Q: The target is a GrpB family protein from Rhizobium: MRIEIEEPRQSWGEDFAALKRVIMRVAPAGAYLHHIGSTAIPGLPAKDIIDLQLTVNDLVDVDADALEQAGFERRPIVTDHCPPGFDLPEGDLRKAFYRSKGRPANLHVRERGRFNQRYSLFCRDFLRAHPTRQAPMR

The starting nanobody, numbered sequentially along its chain, is: QLQLVESGGGLVQAGGSLRLSCTASGSTFFMGWFRQGPGKEREFVAVIVVSTGSTYYVDSVKGRFTISRDNAKNTLYLQMNSLKSEDTAVYYCAAQGAGGDFRTYWGKGTRVTVSS

This is the structural model for those sequences.
């Protein structure tokens, strides 16, 4: 299936809220879920895929079987790429990654306070304050 | 709630220098500078990771601008050298607090005008 850049949908916020209800029922105590990536930026054209960040205290606290039963398949990605211009220890880039089997969504699980967890939110907030229209659907 | 206060803006001739300051009311993880020129969208200028000192700059300011921080004063600086008319903008300080809310906070901005 090919997913193309679309004009912004008003439903992306509602889609996030629905996914949040499902994920947070099985998330570890103290976890928090953020809407991240392009669909979290009002007015920005994006692929119709919801990116989510589950912030946890420790990746080992996540019940992968419970997430599987909730419709999220664990993928073998365990580390983020280091952003250009940074030199970061591997521990600051650790993650778990799940893909929704239903409504297209990517679930990034990152540890509270690590660089990658904070950076994704800083980048989102930058784009929210500074929206840049993507090129039209080509 | 994190508060950011910028200062140091003003009128300067092309080729000149100016140093901007931003004082944060609490602990920060990222600090950076953004700017908005006349009729333009706000754009990224530079960022520093507080814990490591790592920095990143937009290409248009590399070699001319230096971001730095005084930990004791909890103050961020932007040293701007070899200023050009296209650097004319309102400069905004931005920071992510070190606390658990992970929000980004913005200052009110300080105006820099570069005359030719």

A: The structures and binding effects discussed here are computed predictions, not measurements.

Q: What's the verdict on the binder mutations Y56M and F102E together?

A: Favourable: predicted binding improves, making this the current lead. Methionine 56 rests against target F86, as tyrosine did. Glutamate 102 gives up target R112, stays against R118 and L121, and adds hydrogen bonds to Y32 and Q117. A polar group may suit that patch, though either mutation could be responsible.

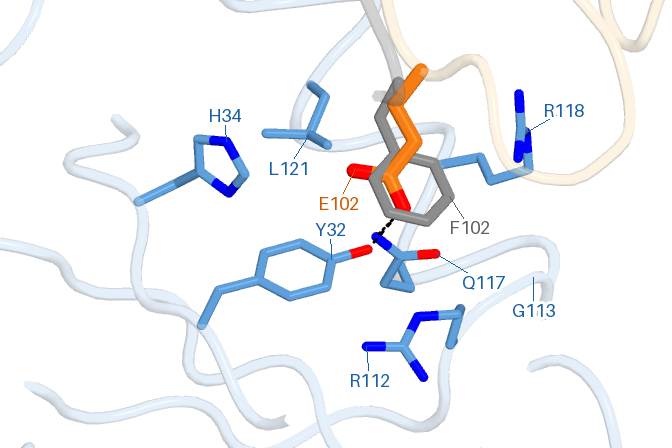
F102E near target Y32, Q117, R118 and L121, with the old side chain gray, the new one orange and target residues blue. Each close-up shows one of several predicted models, with close polar atoms joined by dashes; the text goes by what most predictions agree on, which may be fewer bonds.

Q: Give me a call on M56Y with T104S: keep, cut, or indifferent?

A: Indifferent; predicted binding is flat, so the lead stands. Tyrosine reaches target P84 and G85 as well as F86. Serine still hydrogen-bonds to target D125 but, lacking threonine's methyl, loses F122. The effects could cancel or both be small.

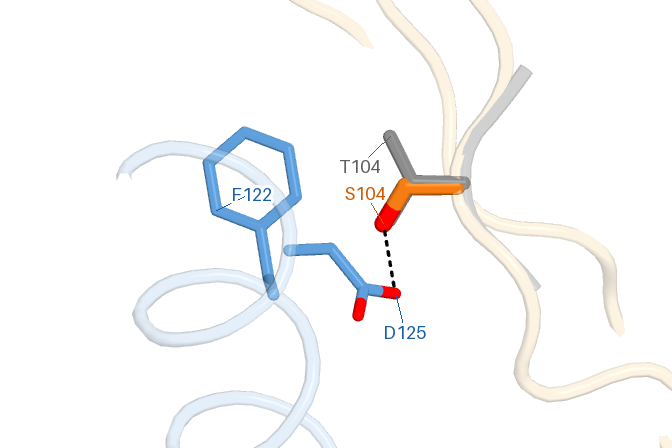
T104S beside target F122 and D125.

Q: I'm deciding whether to order the F30I, E102Q variant. Is it better or worse than the current lead?

A: Worse; predicted binding drops. Isoleucine keeps target Y119 and F122 but loses F115 and R118. Glutamine retains the hydrogen bond to target Q117 but not the one to Y32. This pair alone can't show which loss matters.

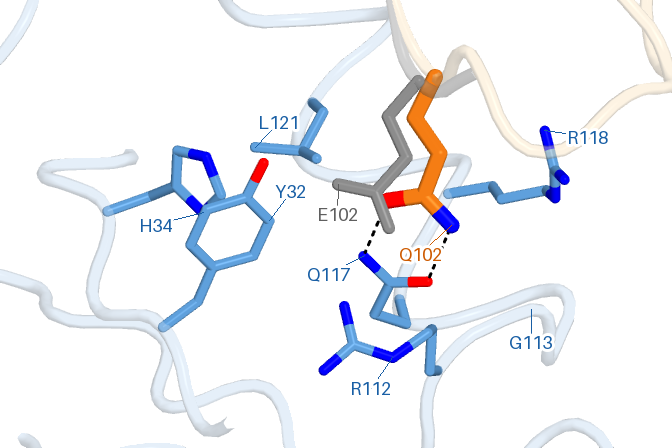
E102Q near target Y32, Q117 and R118.

Q: What's the verdict on F30I alone?

A: Neutral, with modelled binding about unchanged. Position 30 loses the same contacts, while binder V47 gains target F86 and binder A94 gains target F122. That points to E102Q in the previous drop, perhaps through the lost charge or hydrogen bond.

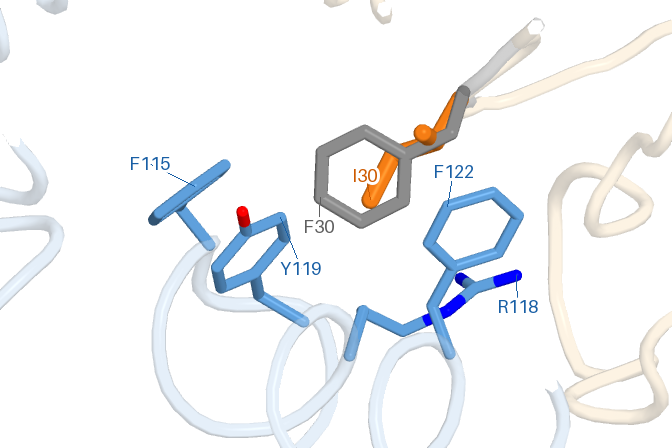
F30I among target F115, R118, Y119 and F122.

Q: Keep, cut, or indifferent on F29L?

A: Cut; predicted binding worsens sharply. Phenylalanine lies against target F115 and R118, whereas the leucine variant has no reliable placement. A flat ring probably suits those aromatic and guanidinium groups better than a branched chain does.

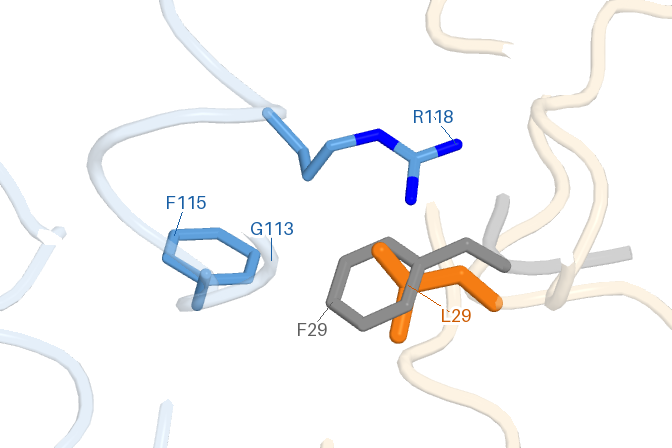
F29L near target F115 and R118.

Q: Would S54W bind better or worse than the current lead?

A: Worse; computed binding drops. Tryptophan keeps serine's contact with target F86 and adds D87, so the contacts don't explain the decline.

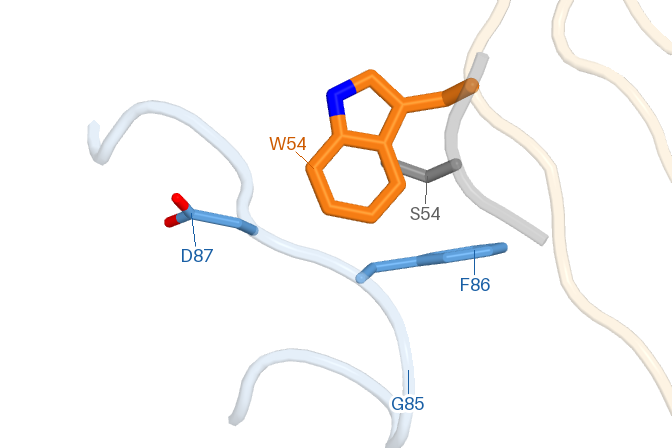
S54W beside target G85, F86 and D87.

Q: What's the verdict on F30M?

A: Neutral; predicted binding holds and the lead stays. Methionine loses target R118 but keeps F115, Y119 and F122. Like isoleucine, it suggests that a nonaromatic hydrophobic side chain can serve here.

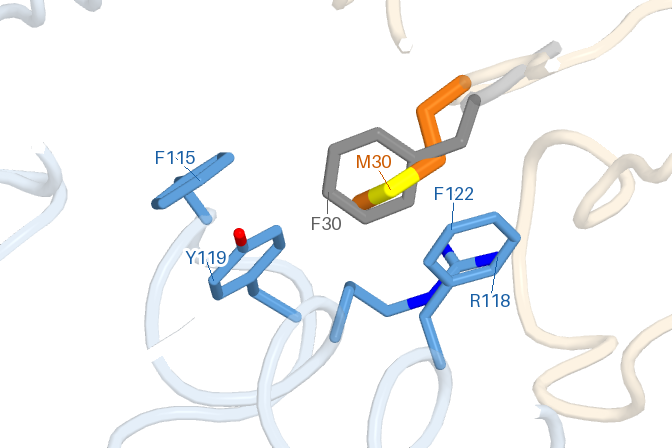
F30M among target F115, R118, Y119 and F122.

Q: Your call on S54Y with E102G?

A: Cut; expected binding is far weaker. Tyrosine keeps target F86 and adds a hydrogen bond to the D87 backbone. Glycine loses the bonds to target Y32 and Q117 and only grazes the surface. That loss is a plausible cause, but bulk at binder position 54 may also cost something.

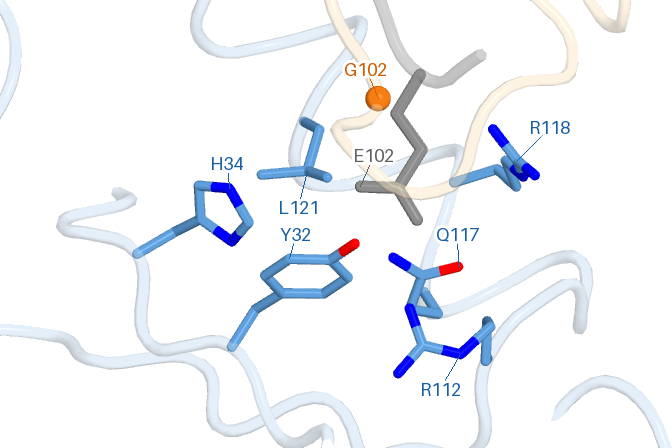
E102G near target Y32, Q117 and L121.

Q: If I order Q96Y with T104V, should I expect better or worse?

A: Much worse predicted binding, with no dependable pose. In the lead, binder Q96 hydrogen-bonds to both the backbone and side chain of target R118, and binder T104 bonds to target D125. Valine lacks threonine's hydroxyl and tyrosine may not fit, but their effects can't be separated.

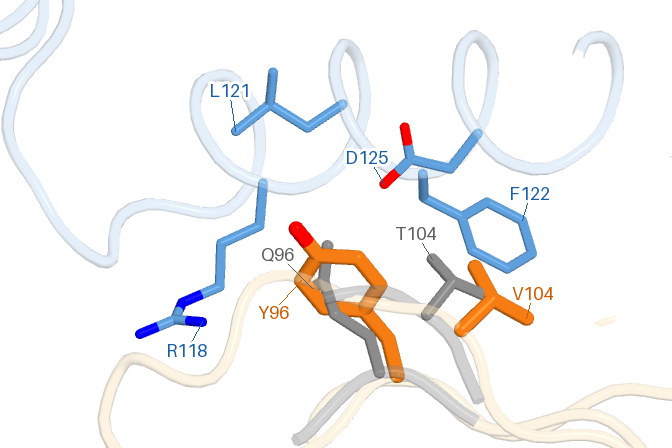
Q96Y and T104V near target R118, F122 and D125.

Q: What's the verdict on A98G?

A: Favourable: modelled binding improves, and this becomes the current lead. Both residues only brush target R118. Elsewhere, binder V47 trades target F122 for F86, which binder S54 leaves. These contacts don't explain the gain; glycine may let the loop bend more comfortably.

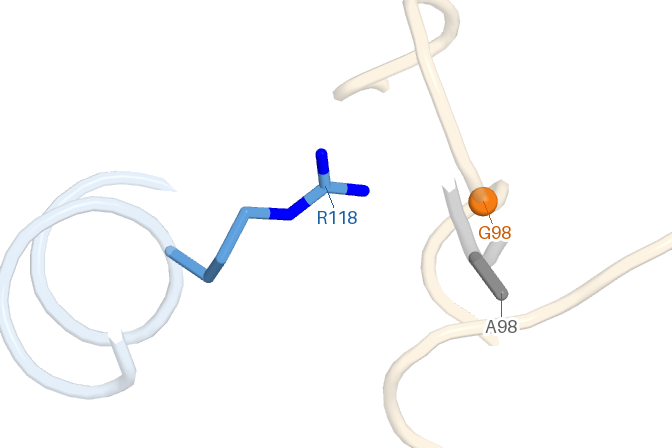
A98G beside target R118.

Q: Keep, cut, or indifferent on F30I with Q96Y?

A: Cut; predicted binding falls steeply, and the binder's placement is uncertain. F30I was tolerated on the earlier lead, so suspicion falls on Q96Y, which replaces the amide that bonds to target R118.

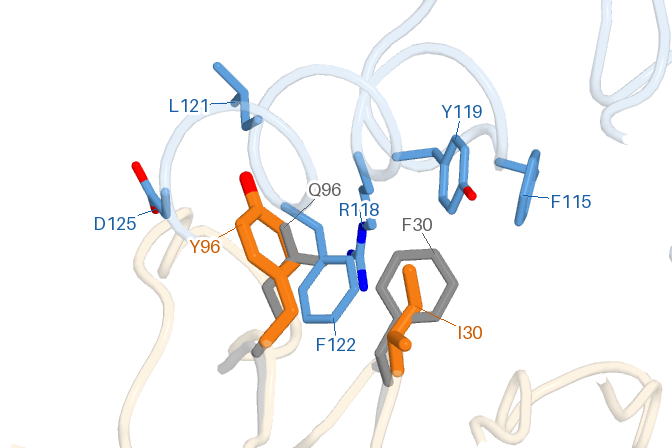
Q96Y and F30I near target F115, R118, Y119 and F122.

Q: Is E102L better or worse than the current lead?

A: Worse; expected binding drops. Leucine touches target Y32, R118 and L121, but its side chain can't make glutamate's hydrogen bonds to Y32 and Q117. Packing alone seems insufficient to replace them.

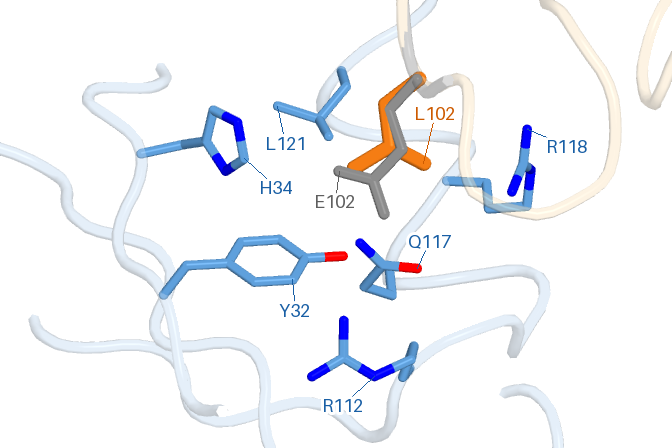
E102L near target Y32, Q117, R118 and L121.

Q: What's the verdict on F29D?

A: Unfavourable, with far weaker predicted binding and no trustworthy pose. Aspartate might in principle pair with target R118, but it removes the ring covering that residue and F115. Charge is apparently no substitute.

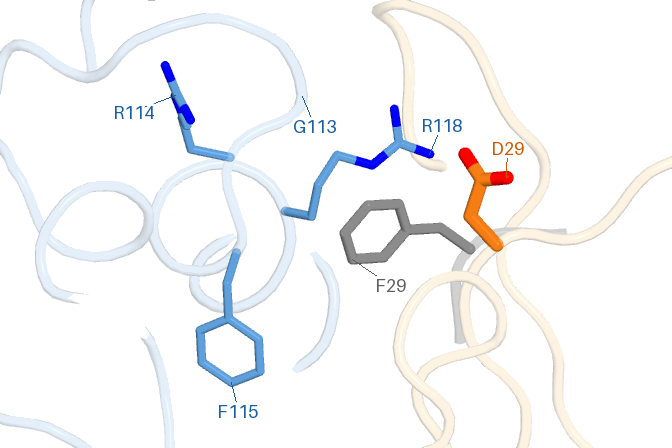
F29D laid onto the earlier design's pose, near target R114, F115 and R118.

Q: Give me a call on G97K.

A: Cut; computed binding worsens greatly. The backbone hydrogen bond to target R118 survives, while binder E41 loses target T132 and binder V47 regains target F122. That hardly explains such a drop; the loop may need glycine's small size or backbone freedom.

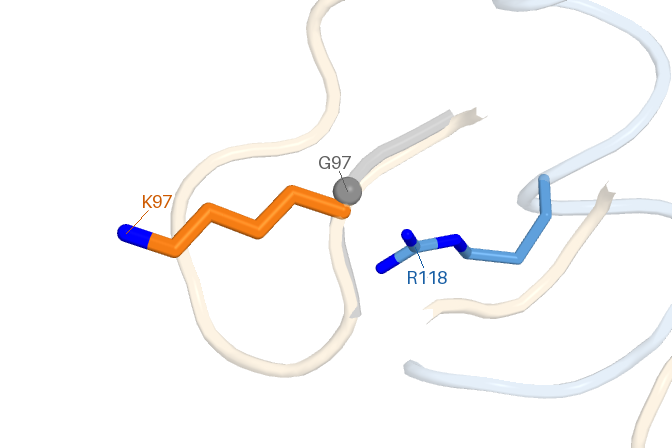
G97K beside target R118.

Q: I'm considering ordering D101G. Better or worse?

A: Far worse, as predicted. Position 101 keeps its backbone bond to target R118, but packing changes elsewhere: binder F34 loses target F122, for example, while binder F44 gains target F126. Aspartate may help hold the loop's shape, though the contacts don't establish that.

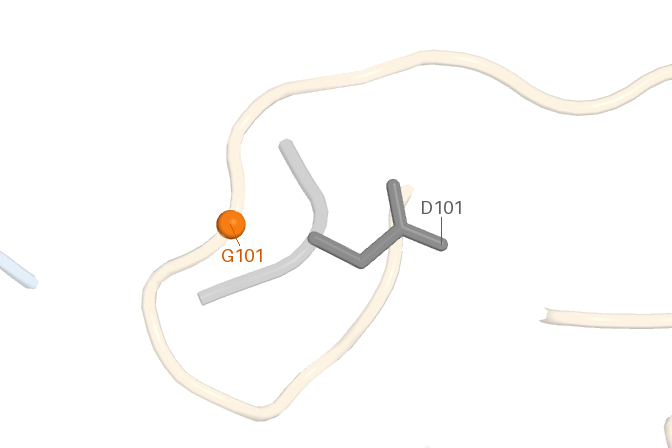
D101G, with no target residue close enough to be drawn.

Q: What's the verdict on V49L?

A: Favourable: predicted binding improves, so V49L joins the current lead. Leucine meets target F86 and F115 just as valine did, and binder S54 replaces binder V47 against F86. The longer hydrophobic chain may fill the space by those rings more snugly.

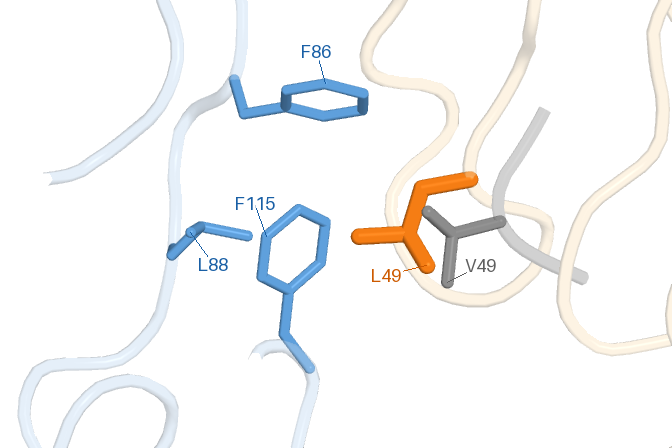
V49L among target F86, L88 and F115.

Q: Keep, cut, or indifferent on E102L in this new lead?

A: Cut; modelled binding worsens again. Packing against target Y32, R118 and L121 persists while the hydrogen bonds to Y32 and Q117 vanish, strengthening the inference that they matter.

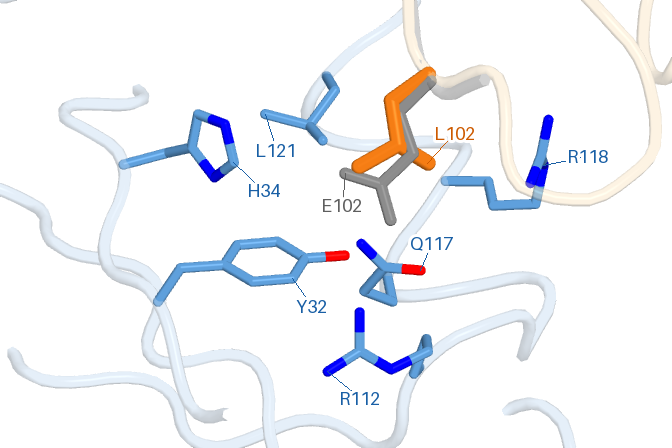
E102L beside target Y32, Q117, R118 and L121.

Q: Would F29I with G97I be better or worse?

A: Much worse; predicted binding drops and the binder shifts position. Binder I29 keeps target R118 but loses F115, and binder positions 97 and 99 lose their backbone bonds to R118. Binder L49 and S54 also leave target F86. Both mutated positions were sensitive before, so either could be responsible.

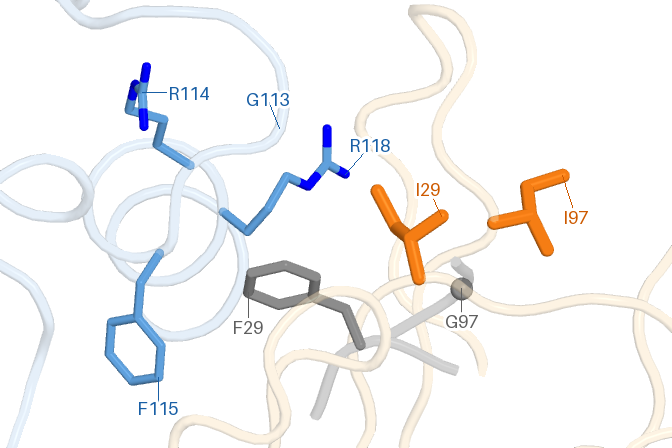
F29I and G97I near target F115 and R118.

Q: Which design comes out best overall?

A: The one carrying V49L, Y56M, A98G and F102E, predicted to bind far better than the start: QLQLVESGGGLVQAGGSLRLSCTASGSTFFMGWFRQGPGKEREFVAVILVSTGSTMYVDSVKGRFTISRDNAKNTLYLQMNSLKSEDTAVYYCAAQGGGGDERTYWGKGTRVTVSS

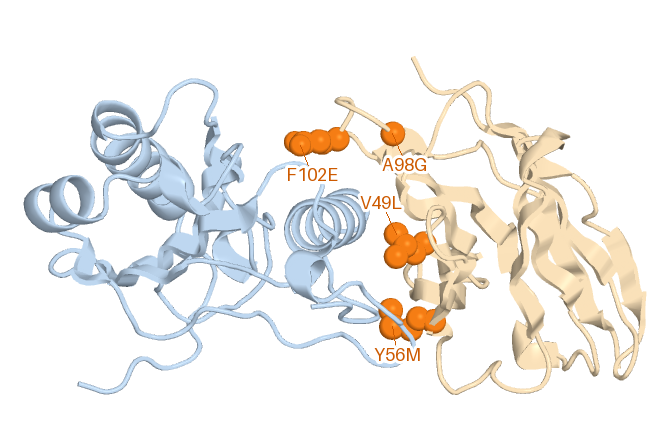
The whole final complex, with the target pale blue, the binder pale orange and side chains that differ from the start as orange spheres.

Q: So what does this target want from a binder?

A: The predictions favour surrounding target R118 with hydrogen bonds, from binder Q96 and the backbones of G97, G99 and D101, while binder F29 lays its ring against target R118 and F115. In the binder's bonding loop, they prefer glycine at 97 and 98, aspartate at 101, and glutamate at 102 to reach target Y32 and Q117.

They also favour hydrophobic cover for the target's aromatic residues: binder leucine 49 against F86 and F115, and phenylalanine, isoleucine or methionine at binder position 30 against Y119 and F122. Tyrosine 56 and serine 104 are tolerated together in the binder, preserving contact with target F86 and the bond to D125.

The binder changes they discourage are removing the ring at 29, putting bulk at 54, 96 or 97, stripping the side chain from 101, and replacing glutamate 102 with an uncharged residue.